The target is a cupin domain-containing protein from Oscillospiraceae.

Target sequence: MTLMCIPVGGDIGVEIHPDTDQCIRVEAGRAIVRMGACKDKLEHCHQLAAGDTVFVPCGTWHNICNVGSSPLKLSSIYVPPHHPRGTIHRTKAEAERAEH

Starting nanobody (VHH), numbered sequentially along the chain: QVKLEESGGGLVQAGGSLRLSCAASGSLDSFDLVGWFRQAPGKEREFVADILILTGSSYYADSVKGRFTIYRDNYKNTVYLQMNSLKPEDTAVYYCNAWDSRKKRAYWGQGTQVTVSS

Backbone model:
């Protein structure tokens, strides 16, 4: 779990997590989240307030901006992807079989 | 330079209505989000409502939900805040606010006074 405090008018910066999903909760303040398939085309935008949670799938470019009048406080948890790539090597036996 | 101009404030009796307007000097389509904050004397500025310019999706503070409606008029390049069932506790200076993600910049209007008498 990662905790962040973003000043008024600030942002976390455009980023991507290619191999993991991210769950982000607003602990205090007002934000917008922008998401997209391309770094320079964040086409999806959603308003967020304290208590809201957004799910960012792996491989999704995203940014979060503080659009409020006070510091934005976020918590974030990185989770394994829900699609097969993230789970097919969970046991040692399965991984060794795939290598052969 | 982008400027936001509020209008529509004034004095109104409790239970009455006002419509605030926020006009932008440039196109509203340059913003991701336009909305309203308010500040009563001795209190911190608080969120009231906002609207996503691209989708028209609106968001409201709990204290105004069901009484206030935010909407845009693309033809007039203006965002409106319709305030119904006004209460004395709605008395504040109301500020228009806009967010431009490309410039990573917030814009604020000068504020318009809303006074609700009991």
């Amino acid at each position: 779990m990662t905790l962040m405090c973003i000043p008024v008018g600030g942002d976390i910066g455009v980023e991507i997590h290619p191999d993991t999903d991210q769950c982000i909760r607003v602990e205090a303040g007002r934000a917008i989240v922008r998401m997209g398939a391309c770094k320079d085309k964040l086409e999806h935008c959603h308003q967020l307030a304290a208590g809201d949670t957004v799910f960012v799938p792996c491989g999704t470019w995203h940014n979060i901006c503080n659009v409020g009048s006070s510091p934005l406080k976020l918590s974030s948890i990185y989770v394994p992807p829900h699609h097969p790539r993230g789970t097919i090597h969970r046991t040692k036996a399965e991984a060794e079989r795939a290598e052969h | 330079q982008v400027k936001l101009e509020e209008s529509g404030g004034g004095l109104v009796q409790a239970g009455g209505s006002l419509r605030l307007s926020c006009a932008a000097s440039g196109s509203l389509d340059s913003f991701d989000l336009v909305g309203w904050f308010r500040q009563a004397p001795g209190k911190e500025r608080e969120f009231v409502a906002d609207i996503l310019i691209l989708t028209g999706s609106s968001y409201y503070a709990d204290s105004v939900k069901g009484r206030f409606t935010i909407y845009r008029d693309n033809y007039k390049n203006t965002v409106y805040l319709q305030m119904n069932s006004l209460k004395p506790e709605d008395t504040a200076v109301y500020y228009c606010n806009a967010w431009d993600s490309r410039k990573k910049r917030a814009y604020w209007g000068q504020g318009t006074q809303v006074t609700v008498s009991s």

All structures and outcomes here are computed rather than measured, so every effect on binding is a prediction.

Changing alanine 106 to leucine, in the binder's CDR3, is predicted to make it superior to the starting design. Ala106 has no stable contact with the target, whereas Leu106 rests against target Gly9 and Val67, suggesting that the longer side chain reaches an uncovered nonpolar patch. Elsewhere, binder Asn97 gains a hydrogen bond to the backbone of target Val67, Ser101 gains one to Arg34, and Trp108 meets Gly68. Binder Leu33 and Lys104 lose their packing against target Gln47 and Asp11, respectively. This mutant becomes the parent.

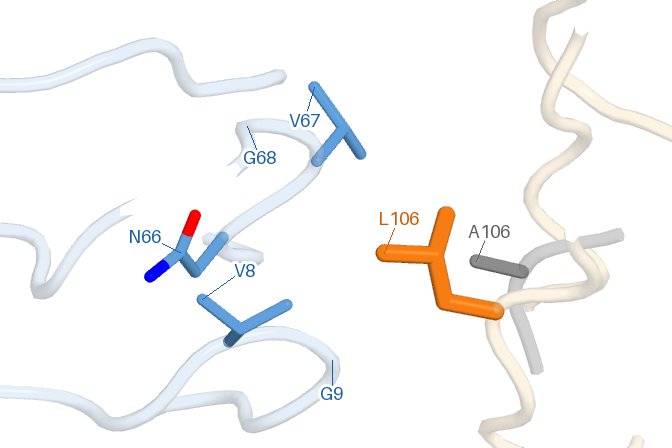
Alanine 106 to leucine near target Gly9 and Val67, with the old side chain gray, the new one orange and target residues blue. Here and below, any dashes link polar atoms that lie close in one sampled model; only those that persist from model to model count as bonds in the text.

Substituting aspartate 32 to asparagine in CDR1 is, by prediction, a severe impairment. Asp32 forms a salt bridge with target Arg34. The mutant adopts a different pose, in which Asn32 only grazes target Asp11 and Gly13. Since asparagine preserves the size of aspartate but not its charge, the charge probably helps to orient the binder. The parent is retained.

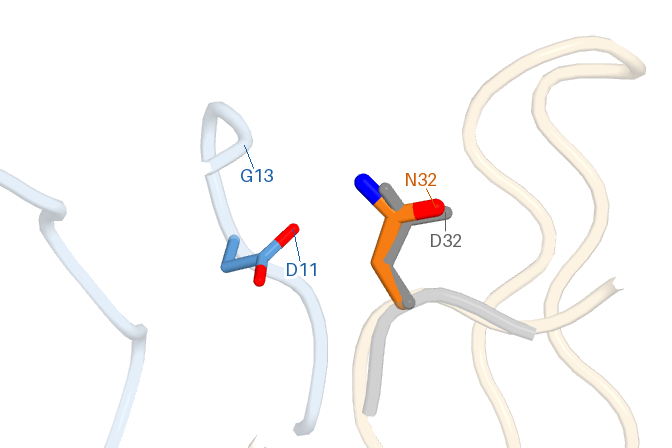
Aspartate 32 to asparagine, with the parent laid onto the new pose, near target Asp11 and Gly13.

The aspartate 50 to serine mutant, in CDR2, has sharply reduced predicted affinity. Asp50 makes a salt bridge with target Arg30 and a hydrogen bond with target Gln47. With serine, the binder cannot be placed reliably, perhaps because a short, neutral hydroxyl is no substitute for a carboxylate facing arginine. Asp50 stays.

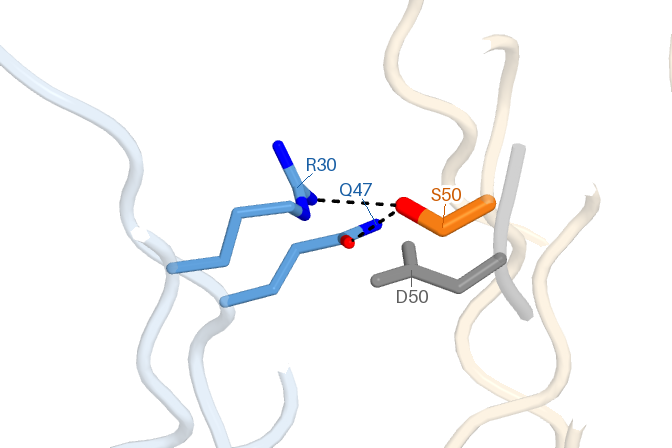
Aspartate 50 to serine, with target Arg30 and Gln47.

Applied to the parent, serine 57 to arginine in CDR2 is computed to be roughly binding-neutral. The backbone hydrogen bond to target Gln47 survives, and Arg57 adds a hydrogen bond to target His46. The cost of ordering a long, flexible side chain may cancel that gain, and the substitution is not kept.

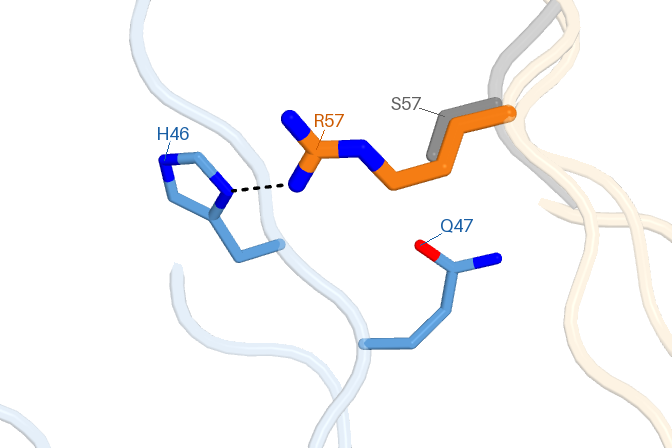
Serine 57 to arginine, beside target His46 and Gln47.

In terms of modelled binding, leucine 106 to aspartate makes the binder far inferior to the parent. Leu106 covers target Gly9 and Val67, while the mutant has no dependable pose. A carboxylate on this patch would presumably shed water without finding a compensating charge. Leucine remains.

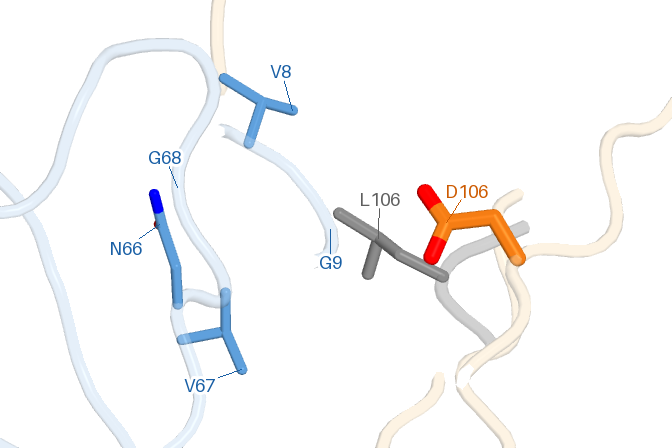
Leucine 106 to aspartate, among target residues including Gly9 and Val67.

For aspartate 50 to glutamine, the expected result is a large impairment. The parent's links to target Arg30 and Gln47 give way to an uncertain binding geometry. Glutamine can form hydrogen bonds, but it is longer and uncharged, so polarity alone seems insufficient here. The mutant is set aside.

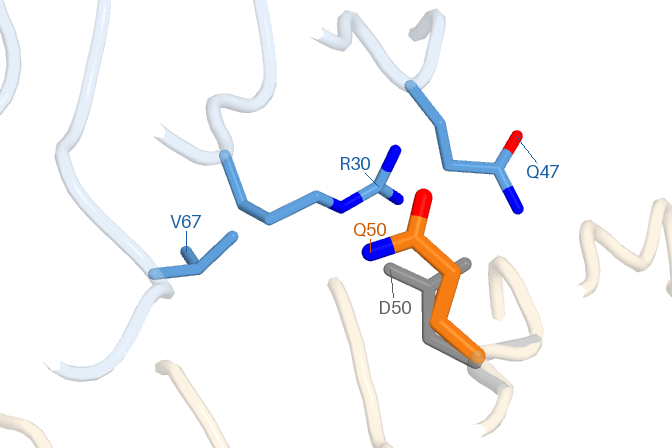
Aspartate 50 to glutamine, laid onto the parent's pose, with target Arg30, Gln47 and Val67.

In the modelled complex, leucine 33 to glycine in CDR1 is an affinity-reducing substitution. Leu33 lies against target Ile32 and Val67, whereas Gly33 scarcely reaches Ile32. Packing shifts elsewhere: binder Asp32, Leu52 and Trp99 pick up target Ile32, His46 and Asp11, respectively, while binder Tyr59 and Ser101 stop packing against Gln47 and Arg34. The new contacts apparently do not repay the loss of a hydrophobic side chain, and the parent stands.

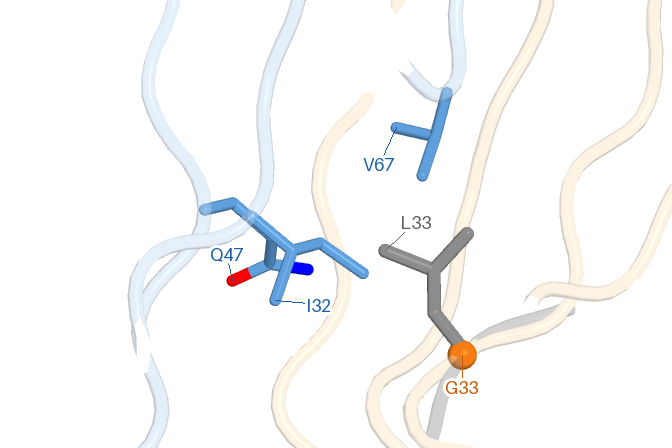
Leucine 33 to glycine, with target Ile32, Gln47 and Val67.

Changing aspartate 50 to tyrosine is predicted to disfavor binding strongly. No trustworthy pose emerges for this mutant. Tyrosine removes the charge that pairs with target Arg30, and its ring may be hard to accommodate beside target Gln47. It is not carried forward.

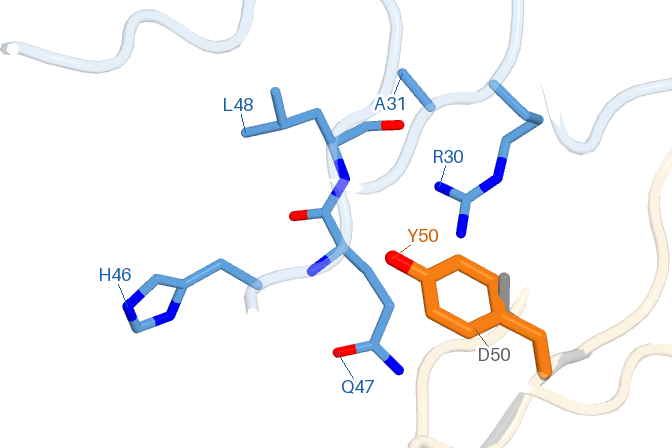
Aspartate 50 to tyrosine, laid onto the parent's pose, near target Arg30, His46 and Gln47.

Together, aspartate 32 to leucine in CDR1, serine 58 to phenylalanine in CDR2 and lysine 104 to proline in CDR3 are expected to leave the binder far inferior to the parent. Asp32 and Lys104 form salt bridges with target Arg34 and Asp11, while Ser58 only brushes target Gln47. The mutant lacks both charges and cannot be positioned with confidence; proline may also distort CDR3. The earlier asparagine mutant makes position 32 a suspect, but the effects cannot be separated. None is kept.

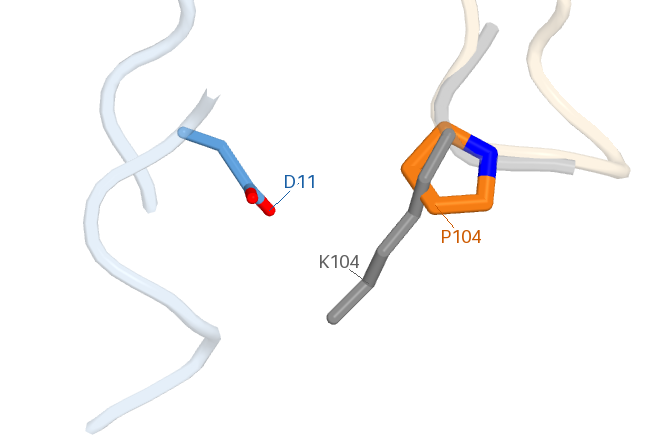
Lysine 104 to proline, laid onto the parent's pose, with target Asp11.

Leucine 54 to valine, in CDR2, is predicted to make little difference. Neither side chain holds a lasting contact with the target, which probably explains why shortening it is tolerated. The parent is unchanged.

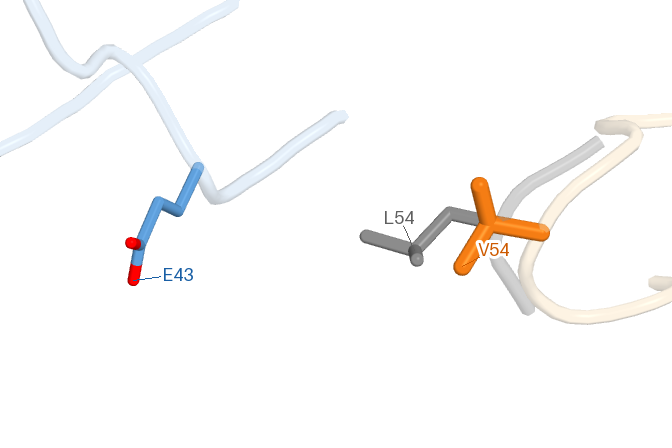
Leucine 54 to valine, with target Glu43.

The tryptophan 99 to tyrosine mutant, in CDR3, shows enhanced computed affinity. Both rings sit against target Cys65 and Val67, but tyrosine trades contact with target Gly9 for Ile32, and binder Lys104 regains its packing against target Asp11. The smaller aromatic ring may fit this hydrophobic surface more comfortably. This mutant becomes the parent.

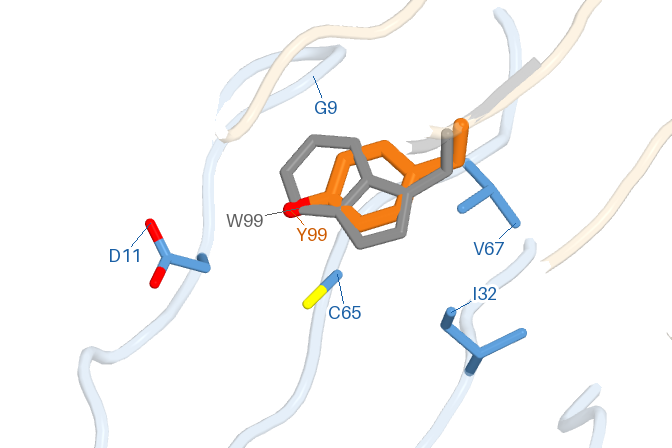
Tryptophan 99 to tyrosine, near target Gly9, Ile32, Cys65 and Val67.

Applied to this parent, leucine 54 to arginine is essentially neutral for predicted binding. Both residues make only glancing contact with target Glu43. Despite the opposite charges, no salt bridge appears, perhaps because arginine remains mostly in solvent at the interface edge. It is not adopted.

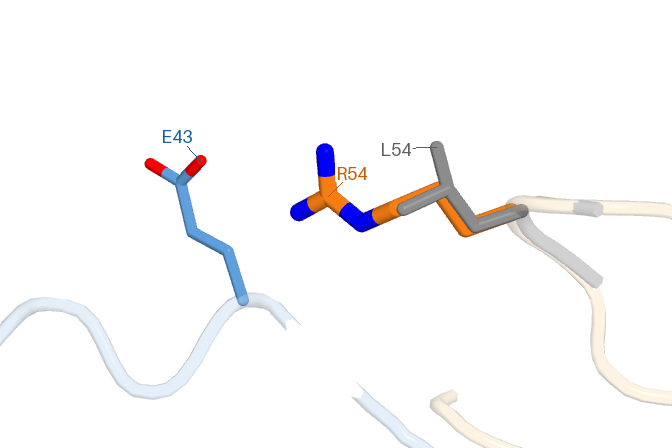
Leucine 54 to arginine, with target Glu43.

Combining leucine 33 to valine, leucine 54 to alanine and lysine 104 to arginine makes the binder superior to the parent in modelled binding. In this parent Leu33 rests only on target Val67, while Val33 also reaches Ile32, which binder Tyr99 gives up. Ala54 loses the faint contact with target Glu43. Arg104 keeps the salt bridge to target Asp11, without lysine's packing. Better hydrophobic fit at position 33 is plausible, but no single substitution can be credited. All three pass into the new parent.

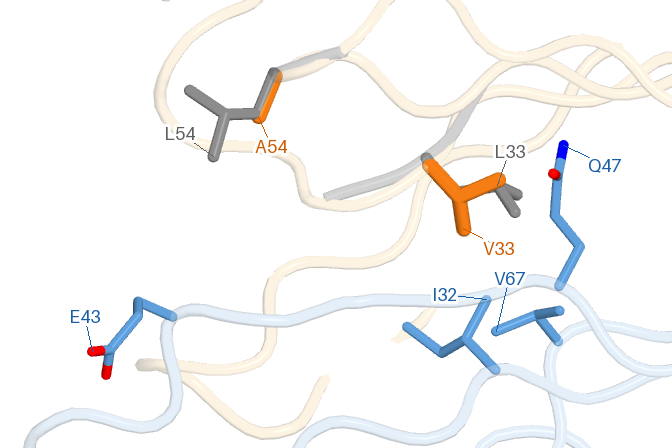
Leucine 33 to valine and leucine 54 to alanine, with target Ile32, Glu43, Gln47 and Val67.

Aspartate 50 to histidine is a predicted impairment. Asp50 now combines its salt bridge to target Arg30 with hydrogen bonding and packing at target Gln47; His50 merely leans against Arg30. Binder Leu52 and Ser57 also lose their hold on Gln47, although binder Tyr59 gains contact with it and Tyr99 with target Ile32. A mostly neutral ring seems able to occupy the site without sustaining its polar network. Aspartate is retained.

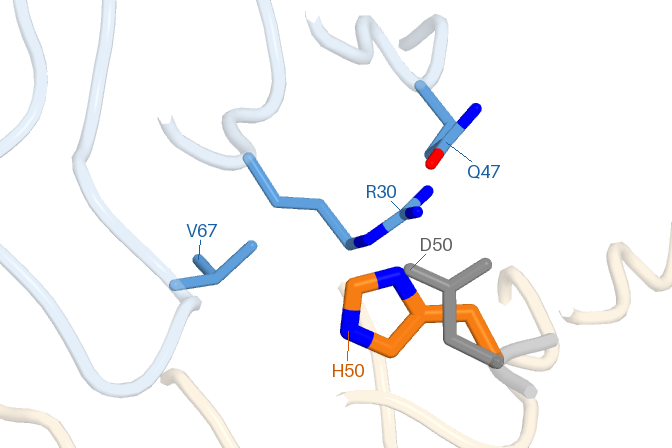
Aspartate 50 to histidine, with target Arg30, Gln47 and Val67.

Reverting arginine 104 to lysine is approximately affinity-neutral in the computed complex. Lysine preserves the salt bridge with target Asp11 and adds packing against it. Either cation appears adequate, which suggests that the earlier combined gain owes more to position 33, position 54 or both. The parent keeps arginine.

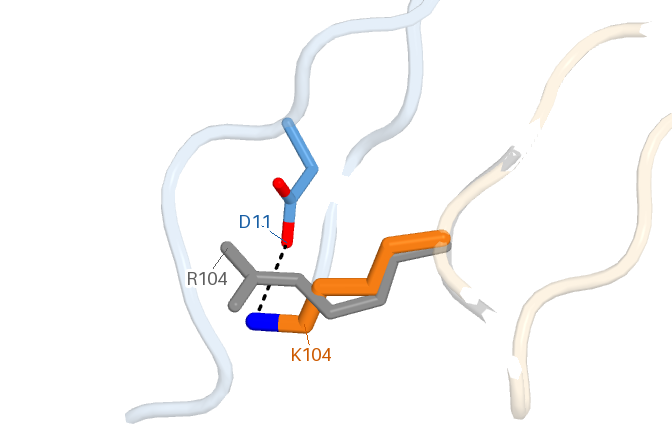
Arginine 104 to lysine, with target Asp11.

Introduced into the parent, aspartate 50 to alanine is expected to disfavor binding heavily. The mutant has no well-defined placement on the target. A methyl group can neither pair with target Arg30 nor hydrogen-bond to target Gln47, so loss of the carboxylate is again the likely cause. The substitution is dropped.

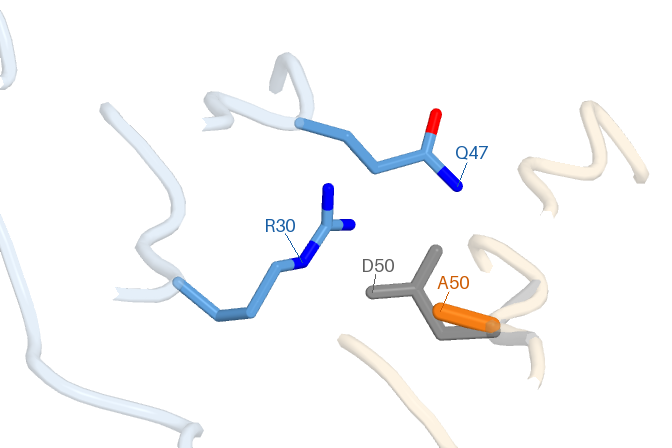
Aspartate 50 to alanine, laid onto the parent's pose, with target Arg30 and Gln47.

Serine 57 to threonine leaves the binder on par with the parent in predicted binding. Thr57 retains the backbone hydrogen bond to target Gln47 but loses serine's additional hydrogen bond to that residue. As with arginine, the backbone interaction seems to matter more than the side chain. Serine stays.

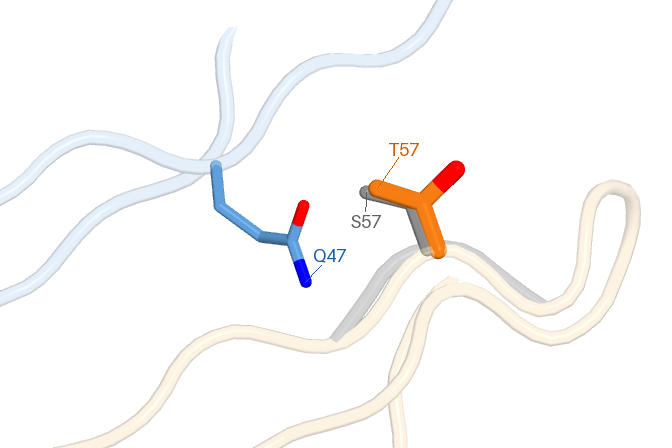
Serine 57 to threonine, with target Gln47.

The best design overall carries leucine 33 to valine, leucine 54 to alanine, tryptophan 99 to tyrosine, lysine 104 to arginine and alanine 106 to leucine. It is predicted to bind far better than the starting nanobody, and its interface is modelled with confidence.

Final sequence: QVKLEESGGGLVQAGGSLRLSCAASGSLDSFDVVGWFRQAPGKEREFVADILIATGSSYYADSVKGRFTIYRDNYKNTVYLQMNSLKPEDTAVYYCNAYDSRKRRLYWGQGTQVTVSS

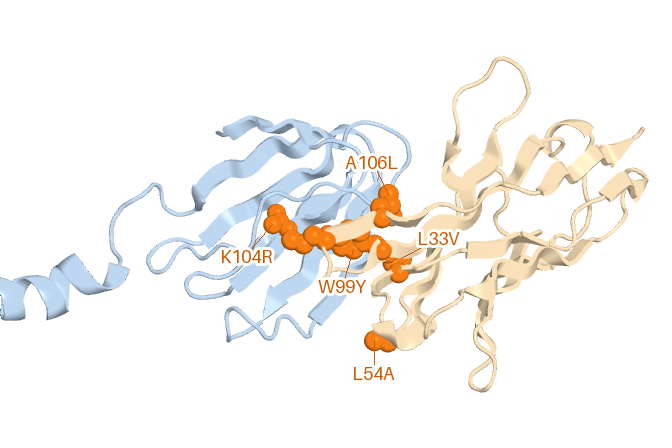
The final complex, with the target pale blue, the binder pale orange and side chains that differ from the start as orange spheres.

The predictions favor a binder that meets the target's arginines with negative charge: Asp50 opposite target Arg30 and Gln47, and Asp32 opposite target Arg34. Every replacement tried at these positions lowers predicted binding, although glutamate is untested. They also favor hydrophobic cover for target Gly9, Ile32, Cys65 and Val67, supplied by leucine at binder position 106, tyrosine in preference to tryptophan at 99, and an aliphatic side chain at 33. Framework residues Phe37, Arg45 and Trp108 contact the target loop at Gly68 and Ser69, but no mutant probes their importance.

Lysine and arginine serve about equally at binder position 104, facing target Asp11, while positions 54 and 57 tolerate the single substitutions tried without clear benefit. The changes to avoid, according to these predictions, are removing the charge at 32 or 50, stripping the side chain from 33, and placing aspartate against the nonpolar patch at 106.